Client: My target is a Streptomyces CHAD domain-containing protein: MRASQRDADTLTAFEPLRYGARHLLATAETKLAQLPQNTVQSRWVYQLGVLRDALDRLDELHERWLATQDALPTTARPGTADFDDPLAEHHAESWSYLDDWATHGKTLREINSAARKARSPLAPIPLPAPLRRTAARK

My starting nanobody is: QVQLVQSGGGLVQAGGSLRLSCAASVRISSILSMGWYRQAPGKQRELVADIFRNGATLYADSGKGRFTISRDNAKNTVYLQMNRLKPEDTAVYYCHAQLSDDPDDRAWGQGTQVTVSS

In silico complex, binder last:
């Protein structure tokens, strides 16, 4: 019950914030682009790619939901099975993309932290990251 | 208004290579990132490769090890070298630029057809 309710609440809260997530991602990409190349971890670039793909898939899913709503019977209203069942399907399909954000979202904070350290030239610079590599999902 | 003018593309046999070019109407050193998306018939547009202002590169898994993105600031141009092309690489390729941290501040090229015959 609590875990199931929490999962449903998380999906509901994230859906209206989809546009805000685009801004968070764009901000992190901006800060990553301003870092010295030797301080960029290849993992960050890969994880930003995962987050971007998840948002692209959520945008596609949103468009499909709008089409599904247009096809519903005129009697379908919130609180009826004709409305609530397709809506539940939509939320269930959203979960894997939201899970990508839960798994990889800390990267946004890591990049922000690195950007703050780069703006403080008196602070010690961390040891250089390994040379940049082609990003890959592995 | 930033304009992206694409060149390259065309028909090539499987195993062949193509280089796509994208010239920007502003200095590309001022653009946050540039790259390519592609769209095959009946499929969603998908990321292919992206290069950030600081030189970091991002590649989609579909082109890993075969595609290389690079830039030439003097020519104001970004390149996508595509090697070992497969029929599944057939798509319209669109140059894309993210201009700032505003996600709506983007520019797209006109698209170029890449067709890989078996």
């Amino acid at each position: 019950m609590r875990a199931s309710q929490r999962d449903a609440d998380t999906l509901t809260a994230f859906e209206p914030l989809r546009y805000g997530a685009r801004h968070l991602l764009a901000t992190a990409e901006t800060k990553l682009a301003q870092l010295p190349q030797n301080t960029v971890q290849s993992r960050w670039v890969y994880q930003l790619g995962v987050l971007r793909d998840a948002l692209d898939r959520l945008d596609e899913l949103h468009e499909r939901w709008l089409a599904t709503q247009d096809a519903l019977p005129t009697t379908a209203r919130p609180g009826t099975a004709d409305f609530d069942d397709p809506l539940a399907e939509h939320h269930a399909e959203s979960w894997s993309y939201l899970d990508d954000w839960a798994t990889h979202g800390k990267t946004l904070r890591e990049i922000n932290s690195a950007a703050r350290k780069a703006r403080s030239p008196l602070a010690p610079i961390p040891l250089p990251a390994p040379l940049r590599r082609t990003a890959a999902r592995k | 208004q930033v304009q992206l003018v694409q060149s390259g593309g065309g028909l090539v046999q499987a195993g062949g290579s193509l280089r796509l070019s994208c010239a920007a109407s502003v200095r590309i050193s001022s653009i946050l990132s540039m790259g390519w998306y592609r769209q095959a018939p009946g499929k969603q547009r998908e990321l292919v490769a992206d290069i950030f202002r600081n030189g970091a590169t991002l590649y989609a898994d579909s082109g890993k090890g075969r595609f290389t993105i690079s830039r030439d600031n003097a020519k104001n141009t970004v390149y996508l070298q595509m090697n070992r092309l497969k029929p599944e690489d057939t798509a319209v390729y669109y140059c894309h630029a993210q201009l700032s941290d505003d996600p709506d501040d983007r520019a797209w090229g006109q698209g170029t057809q890449v067709t890989v015959s078996s």

How does it sit?

Consultant: All structures and binding outcomes here are computed, not measured. Numbering runs sequentially along each chain.

In CDR2, Phe52, Asn54 and Leu58 rest on a mostly helical surface, and Asp50 forms a salt bridge with target Arg52. CDR1's Leu32 and CDR3's Asp101 meet target Thr30, with CDR3's Pro103 nearby. Framework Gln44 hydrogen-bonds to target Arg57. This design is the reference until a variant beats it.

Client: What does Pro103→Thr do?

Consultant: The proline lies against target Arg22, His23 and Ala26. Predicted binding is greatly reduced, and no reliable pose emerges. Proline's rigid ring may both fit this patch and hold CDR3 in shape.

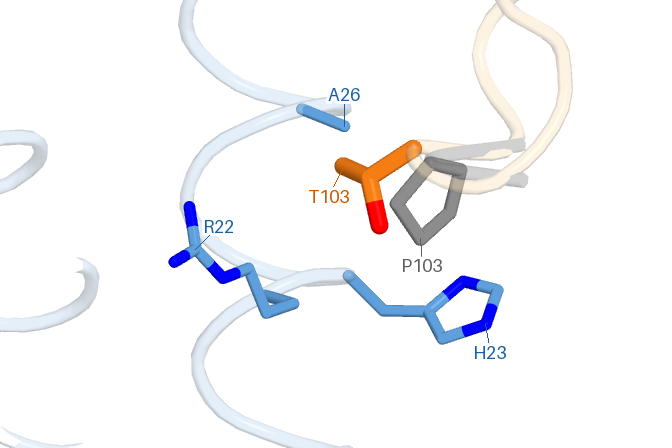
Pro103→Thr, with the old side chain gray, the new one orange, and target Arg22, His23 and Ala26 blue. Throughout, dashed lines are the polar contacts of just the one model drawn; some don't hold up in repeat predictions, and the text doesn't count them.

Client: And Phe52→Leu?

Consultant: The ring covers target Glu29, Leu32 and Ala33. This variant comes out far behind in the prediction and cannot be placed with confidence. Leucine is also hydrophobic, but probably lacks the broad, flat face that suits this patch.

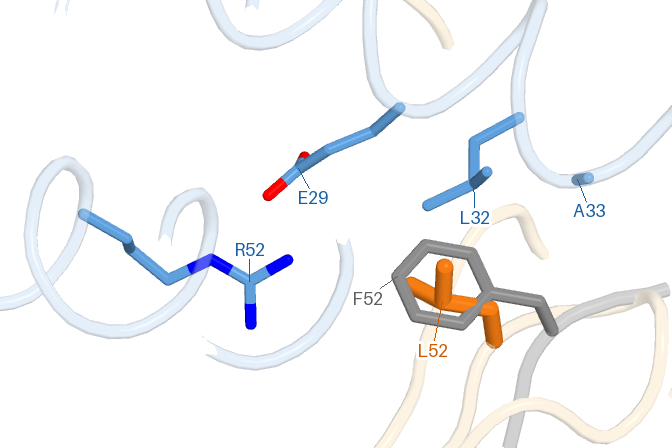
Phe52→Leu beside target Glu29, Leu32, Ala33 and Arg52.

Client: What about Ile31→Leu/Pro103→Asp/Asp104→Arg?

Consultant: Of these, only Pro103 has steady contacts, with target Arg22, His23 and Ala26. The combination is computed to be highly unfavorable, leaving the pose uncertain. Losing proline again is a plausible cause, though the three effects cannot be separated.

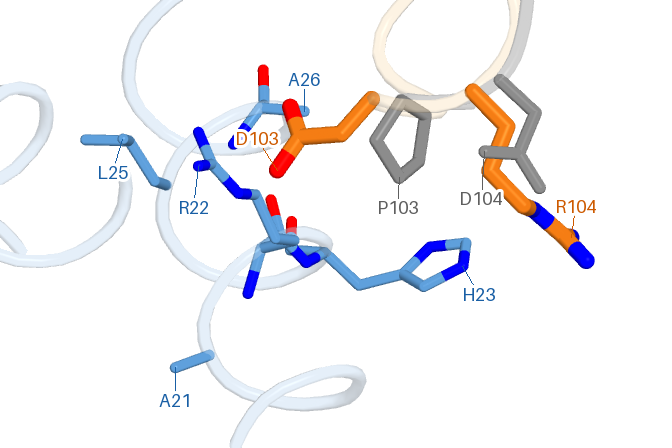
Pro103→Asp/Asp104→Arg near target Arg22, His23 and Ala26.

Client: How does Asn54→Ile fare?

Consultant: Asn54 hydrogen-bonds to the backbone of target Leu32 and Leu35, while its own backbone bonds to that of target Ala33. The mutation is predicted to destabilize the complex severely, with no dependable arrangement. Isoleucine's side chain cannot make hydrogen bonds, so a polar anchor is probably lost.

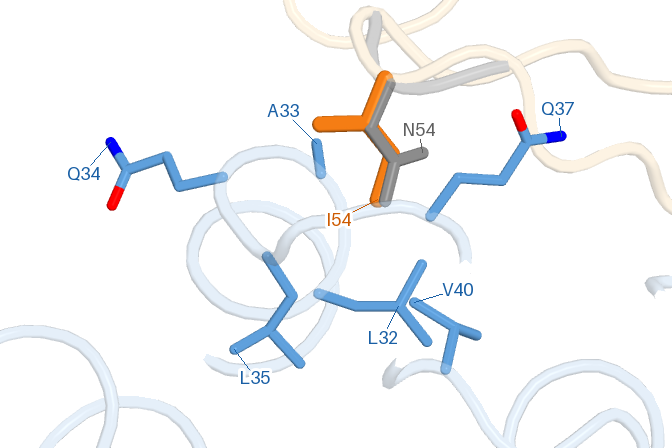
Asn54→Ile with target Leu32, Ala33 and Leu35.

Client: And Ala56→Asp?

Consultant: This CDR2 alanine just grazes target Leu32, Gln37 and Val45. Predicted binding is sharply reduced, and the placement is unresolved. A charged group may be costly beside these largely nonpolar neighbors.

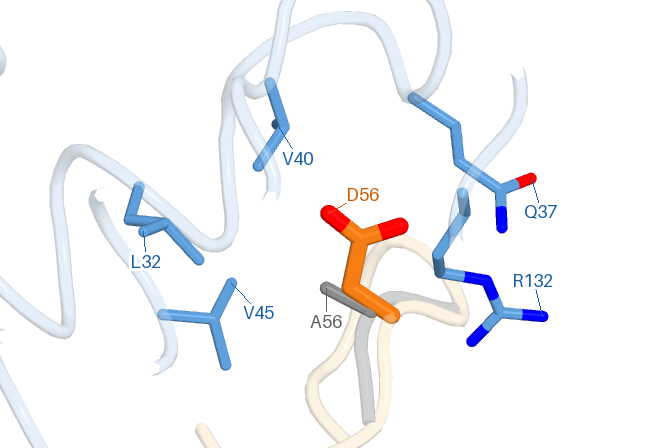
Ala56→Asp near target Leu32, Gln37, Val40 and Val45.

Client: What happens with Asp101→Glu?

Consultant: Asp101 rests against target Thr30. The variant comes out ahead in the prediction and becomes the reference. Glutamate keeps the same charge and partner. Its extra methylene may ease the reach, but the contacts alone do not explain the gain.

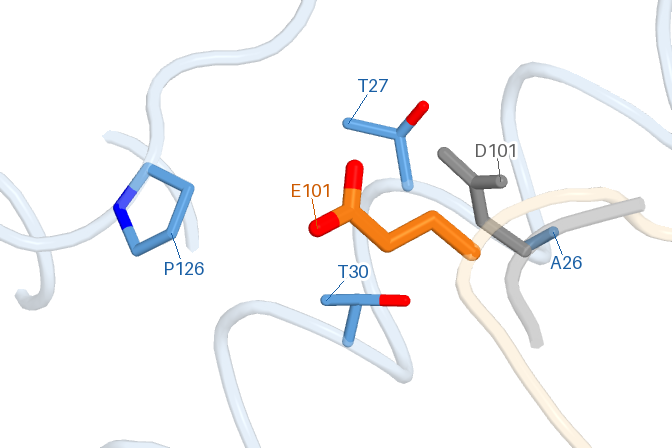
Asp101→Glu beside target Ala26, Thr27 and Thr30.

Client: And Leu58→Phe?

Consultant: Leu58 sits on target Val45 and Gly49. Predicted binding is greatly improved, so Phe58 joins Glu101 in the reference. The ring keeps both contacts and adds target Tyr46. Glycine has no side chain, so target Gly49 probably leaves a shallow hollow that a ring fills well.

The framework also engages further: its Gln44 bonds to the backbone of target Arg57, its Glu46 forms a salt bridge with that arginine, and its Leu47 meets target Gly49.

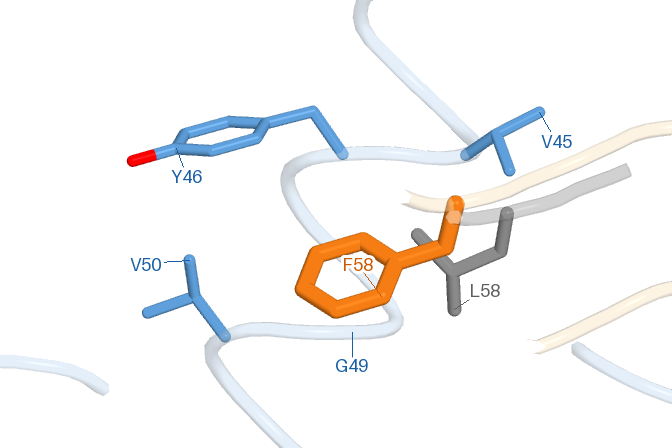
Leu58→Phe with target Val45, Tyr46 and Gly49.

Client: What about Ala56→Ser/Phe58→Leu/Glu101→Asp?

Consultant: Ala56 brushes target Leu32, Gln37, Val40 and Val45; Phe58 covers target Val45, Tyr46 and Gly49; Glu101 touches target Thr30. The set is computed to be strongly unfavorable, without a trustworthy pose. It undoes both earlier gains, and the polar serine may add a cost of its own.

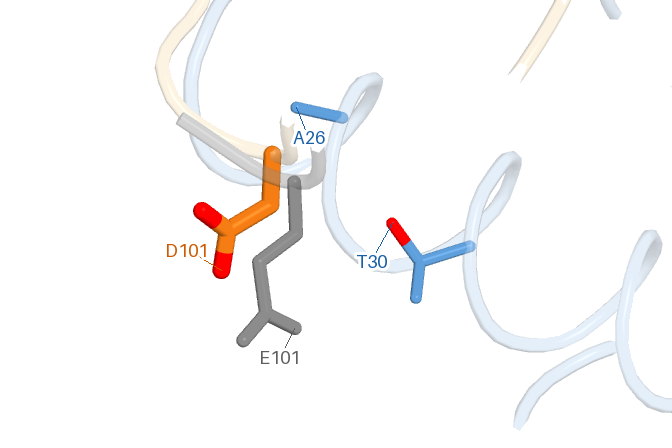
Glu101→Asp beside target Ala26 and Thr30.

Client: How about Phe52→Lys?

Consultant: In the reference, Phe52 contacts target Glu29, Leu32, Ala33 and Val45. Lysine is predicted to destabilize the complex greatly, and no clear pose appears. Any attraction to target Glu29 apparently cannot replace the ring's nonpolar packing.

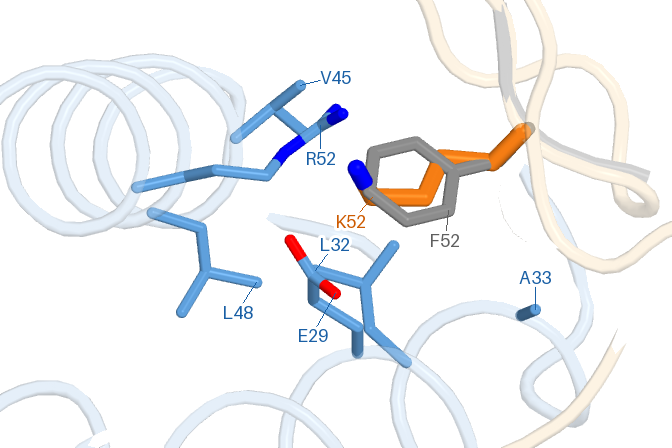
Phe52→Lys near target Glu29, Leu32, Ala33 and Val45.

Client: And Arg53→Asn?

Consultant: This CDR2 arginine has no consistent target partner. The variant falls far behind in the prediction. Asn53 hydrogen-bonds to target Thr30, but with the nanobody sitting differently. Arginine may support the original arrangement indirectly; its contacts offer no explanation.

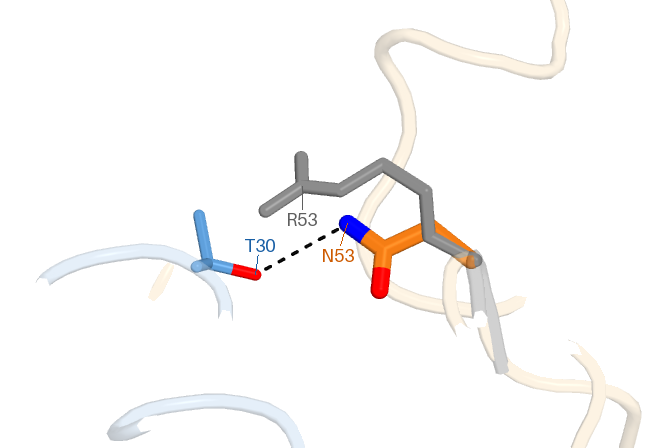
Arg53→Asn with target Thr30.

Client: What does Phe52→Met do?

Consultant: It replaces the ring lying over target Glu29, Leu32, Ala33 and Val45. Predicted binding is much reduced, with no settled placement. Together with leucine and lysine, methionine suggests that this site needs aromatic shape, which an aliphatic chain cannot supply.

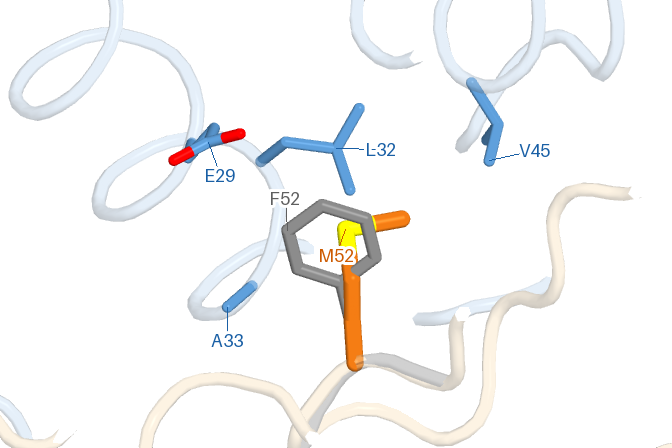
Phe52→Met beside target Glu29, Leu32, Ala33 and Val45.

Client: And Leu32→Asp in CDR1?

Consultant: That leucine leans on target Glu29 and Thr30. The mutation is computed to be very unfavorable, and the pose becomes uncertain. Aspartate probably sacrifices nonpolar contact while bringing a repelling charge toward target Glu29.

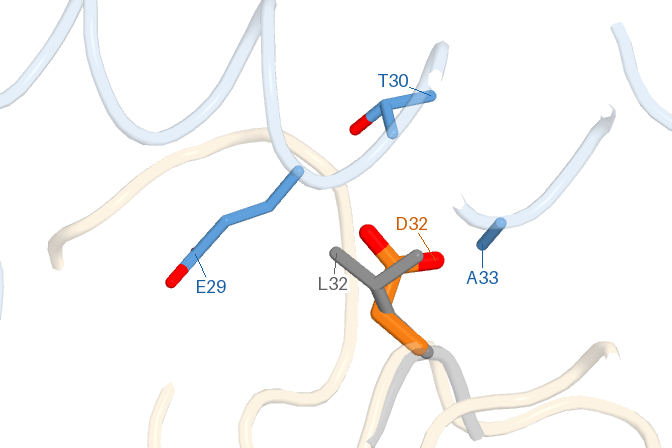
Binder Leu32→Asp near target Glu29, Thr30 and Ala33.

Client: What about Ser30→Asp/Leu32→Ile/Thr57→Ile?

Consultant: On the binder, Ser30 has no lasting contact, Leu32 meets target Glu29 and Thr30, and Thr57 skims target Val45. The combination is predicted to stabilize the complex, and all three mutations enter the reference.

Asp30 still has no steady partner, Ile32 rests on target Thr30, and Ile57 still only skims target Val45. Binder Ser33 gains a hydrogen bond to target Arg52, perhaps through a small CDR1 adjustment. No single mutation can take the credit.

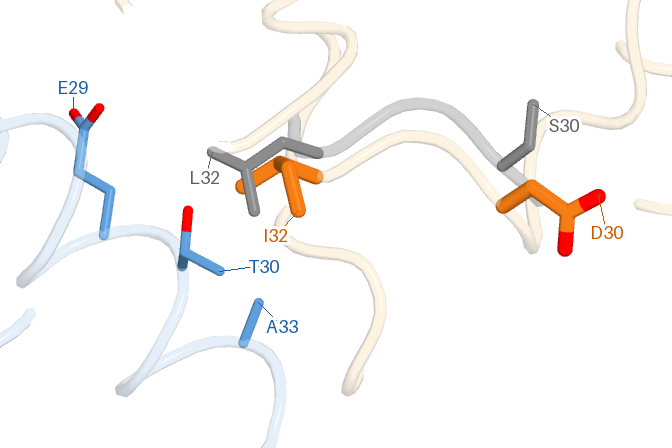
Binder Ser30→Asp/Leu32→Ile with target Glu29, Thr30 and Ala33.

Client: How does Ala56→Arg/Phe58→Ile/Arg106→Tyr fare?

Consultant: Ala56 now sits against target Val45, and Phe58 against target Val45, Tyr46 and Gly49. CDR3's Arg106 forms a salt bridge with target Asp56, although it lies near the like charges of target Arg22 and Arg52.

The variant comes out far behind in the prediction, lacking a reliable pose. Crowding at binder position 56, loss of the Phe58 ring or loss of the salt bridge could outweigh any relief from repulsion.

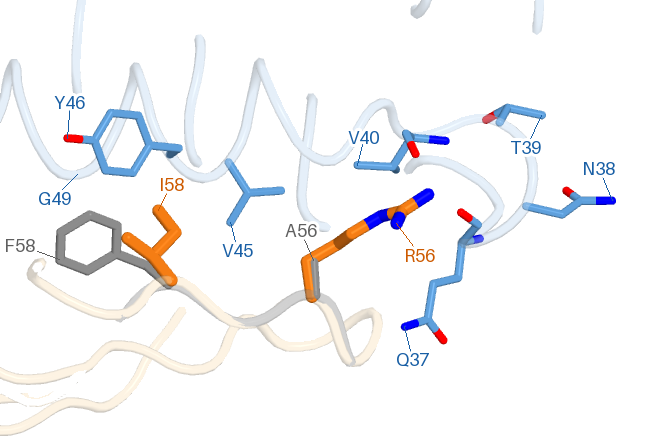
Ala56→Arg/Phe58→Ile near target Gln37, Val45, Tyr46 and Gly49.

Client: And Ile32→Thr?

Consultant: Ile32 lies against target Thr30. Predicted binding is heavily reduced. The nanobody adopts another pose, where Thr32 only grazes target His23. As with aspartate, a smaller, more polar side chain seems unable to maintain the packing here.

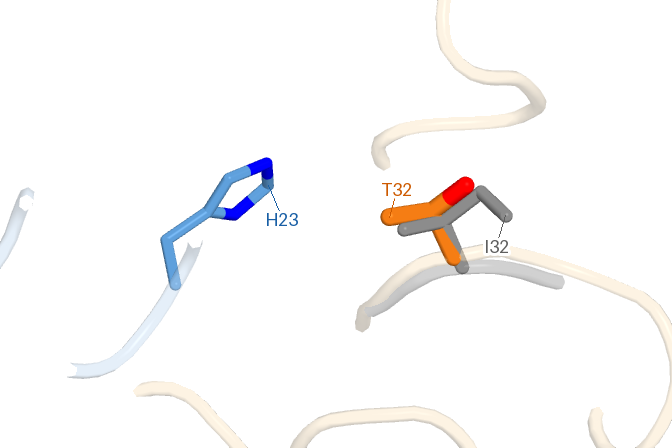
Ile32→Thr with target His23.

Client: Which design is best overall?

Consultant: The one carrying Ser30→Asp/Leu32→Ile/Thr57→Ile/Leu58→Phe/Asp101→Glu. It comes out far ahead of the start in the prediction, with a confidently modelled interface.

Its sequence is: QVQLVQSGGGLVQAGGSLRLSCAASVRISDIISMGWYRQAPGKQRELVADIFRNGAIFYADSGKGRFTISRDNAKNTVYLQMNRLKPEDTAVYYCHAQLSEDPDDRAWGQGTQVTVSS

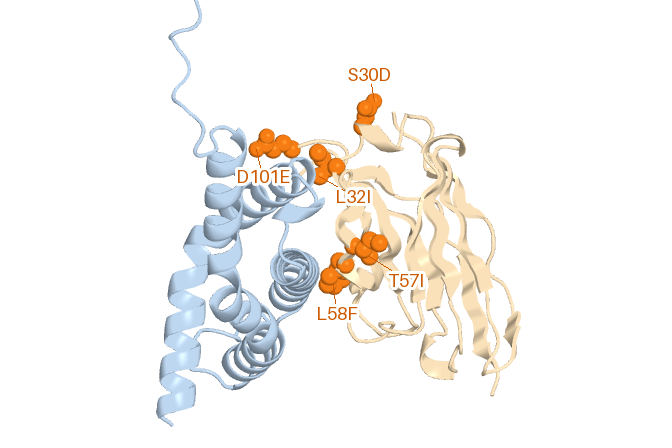
The final complex, with the target pale blue, the binder pale orange, and side chains that differ from the start as orange spheres.

Client: What does this target want from a binder?

Consultant: The predictions favor aromatic rings at binder positions 52 and 58, covering target Leu32 and Ala33, and target Val45, Tyr46 and Gly49, respectively. Between them, they favor Asn54 for backbone hydrogen bonds and a small, nonpolar Ala56. Binder position 32 suits leucine or isoleucine against target Thr30. CDR3 does best with Pro103 and with Glu101, which in the final model also hydrogen-bonds to target Thr27.

Polar contacts surround this packing, though none of the following is tested alone. Binder Ser33, Tyr37, Asp50 and His96 engage target Arg52, binder Gln44 and Glu46 hold target Arg57, and binder Arg106 pairs with target Asp56.

On the binder, the predictions argue against trading either ring for an aliphatic chain, putting polar residues at 32 or charge at 56, and replacing Asn54 or Pro103. They also favor keeping Arg53, despite its lack of a steady contact.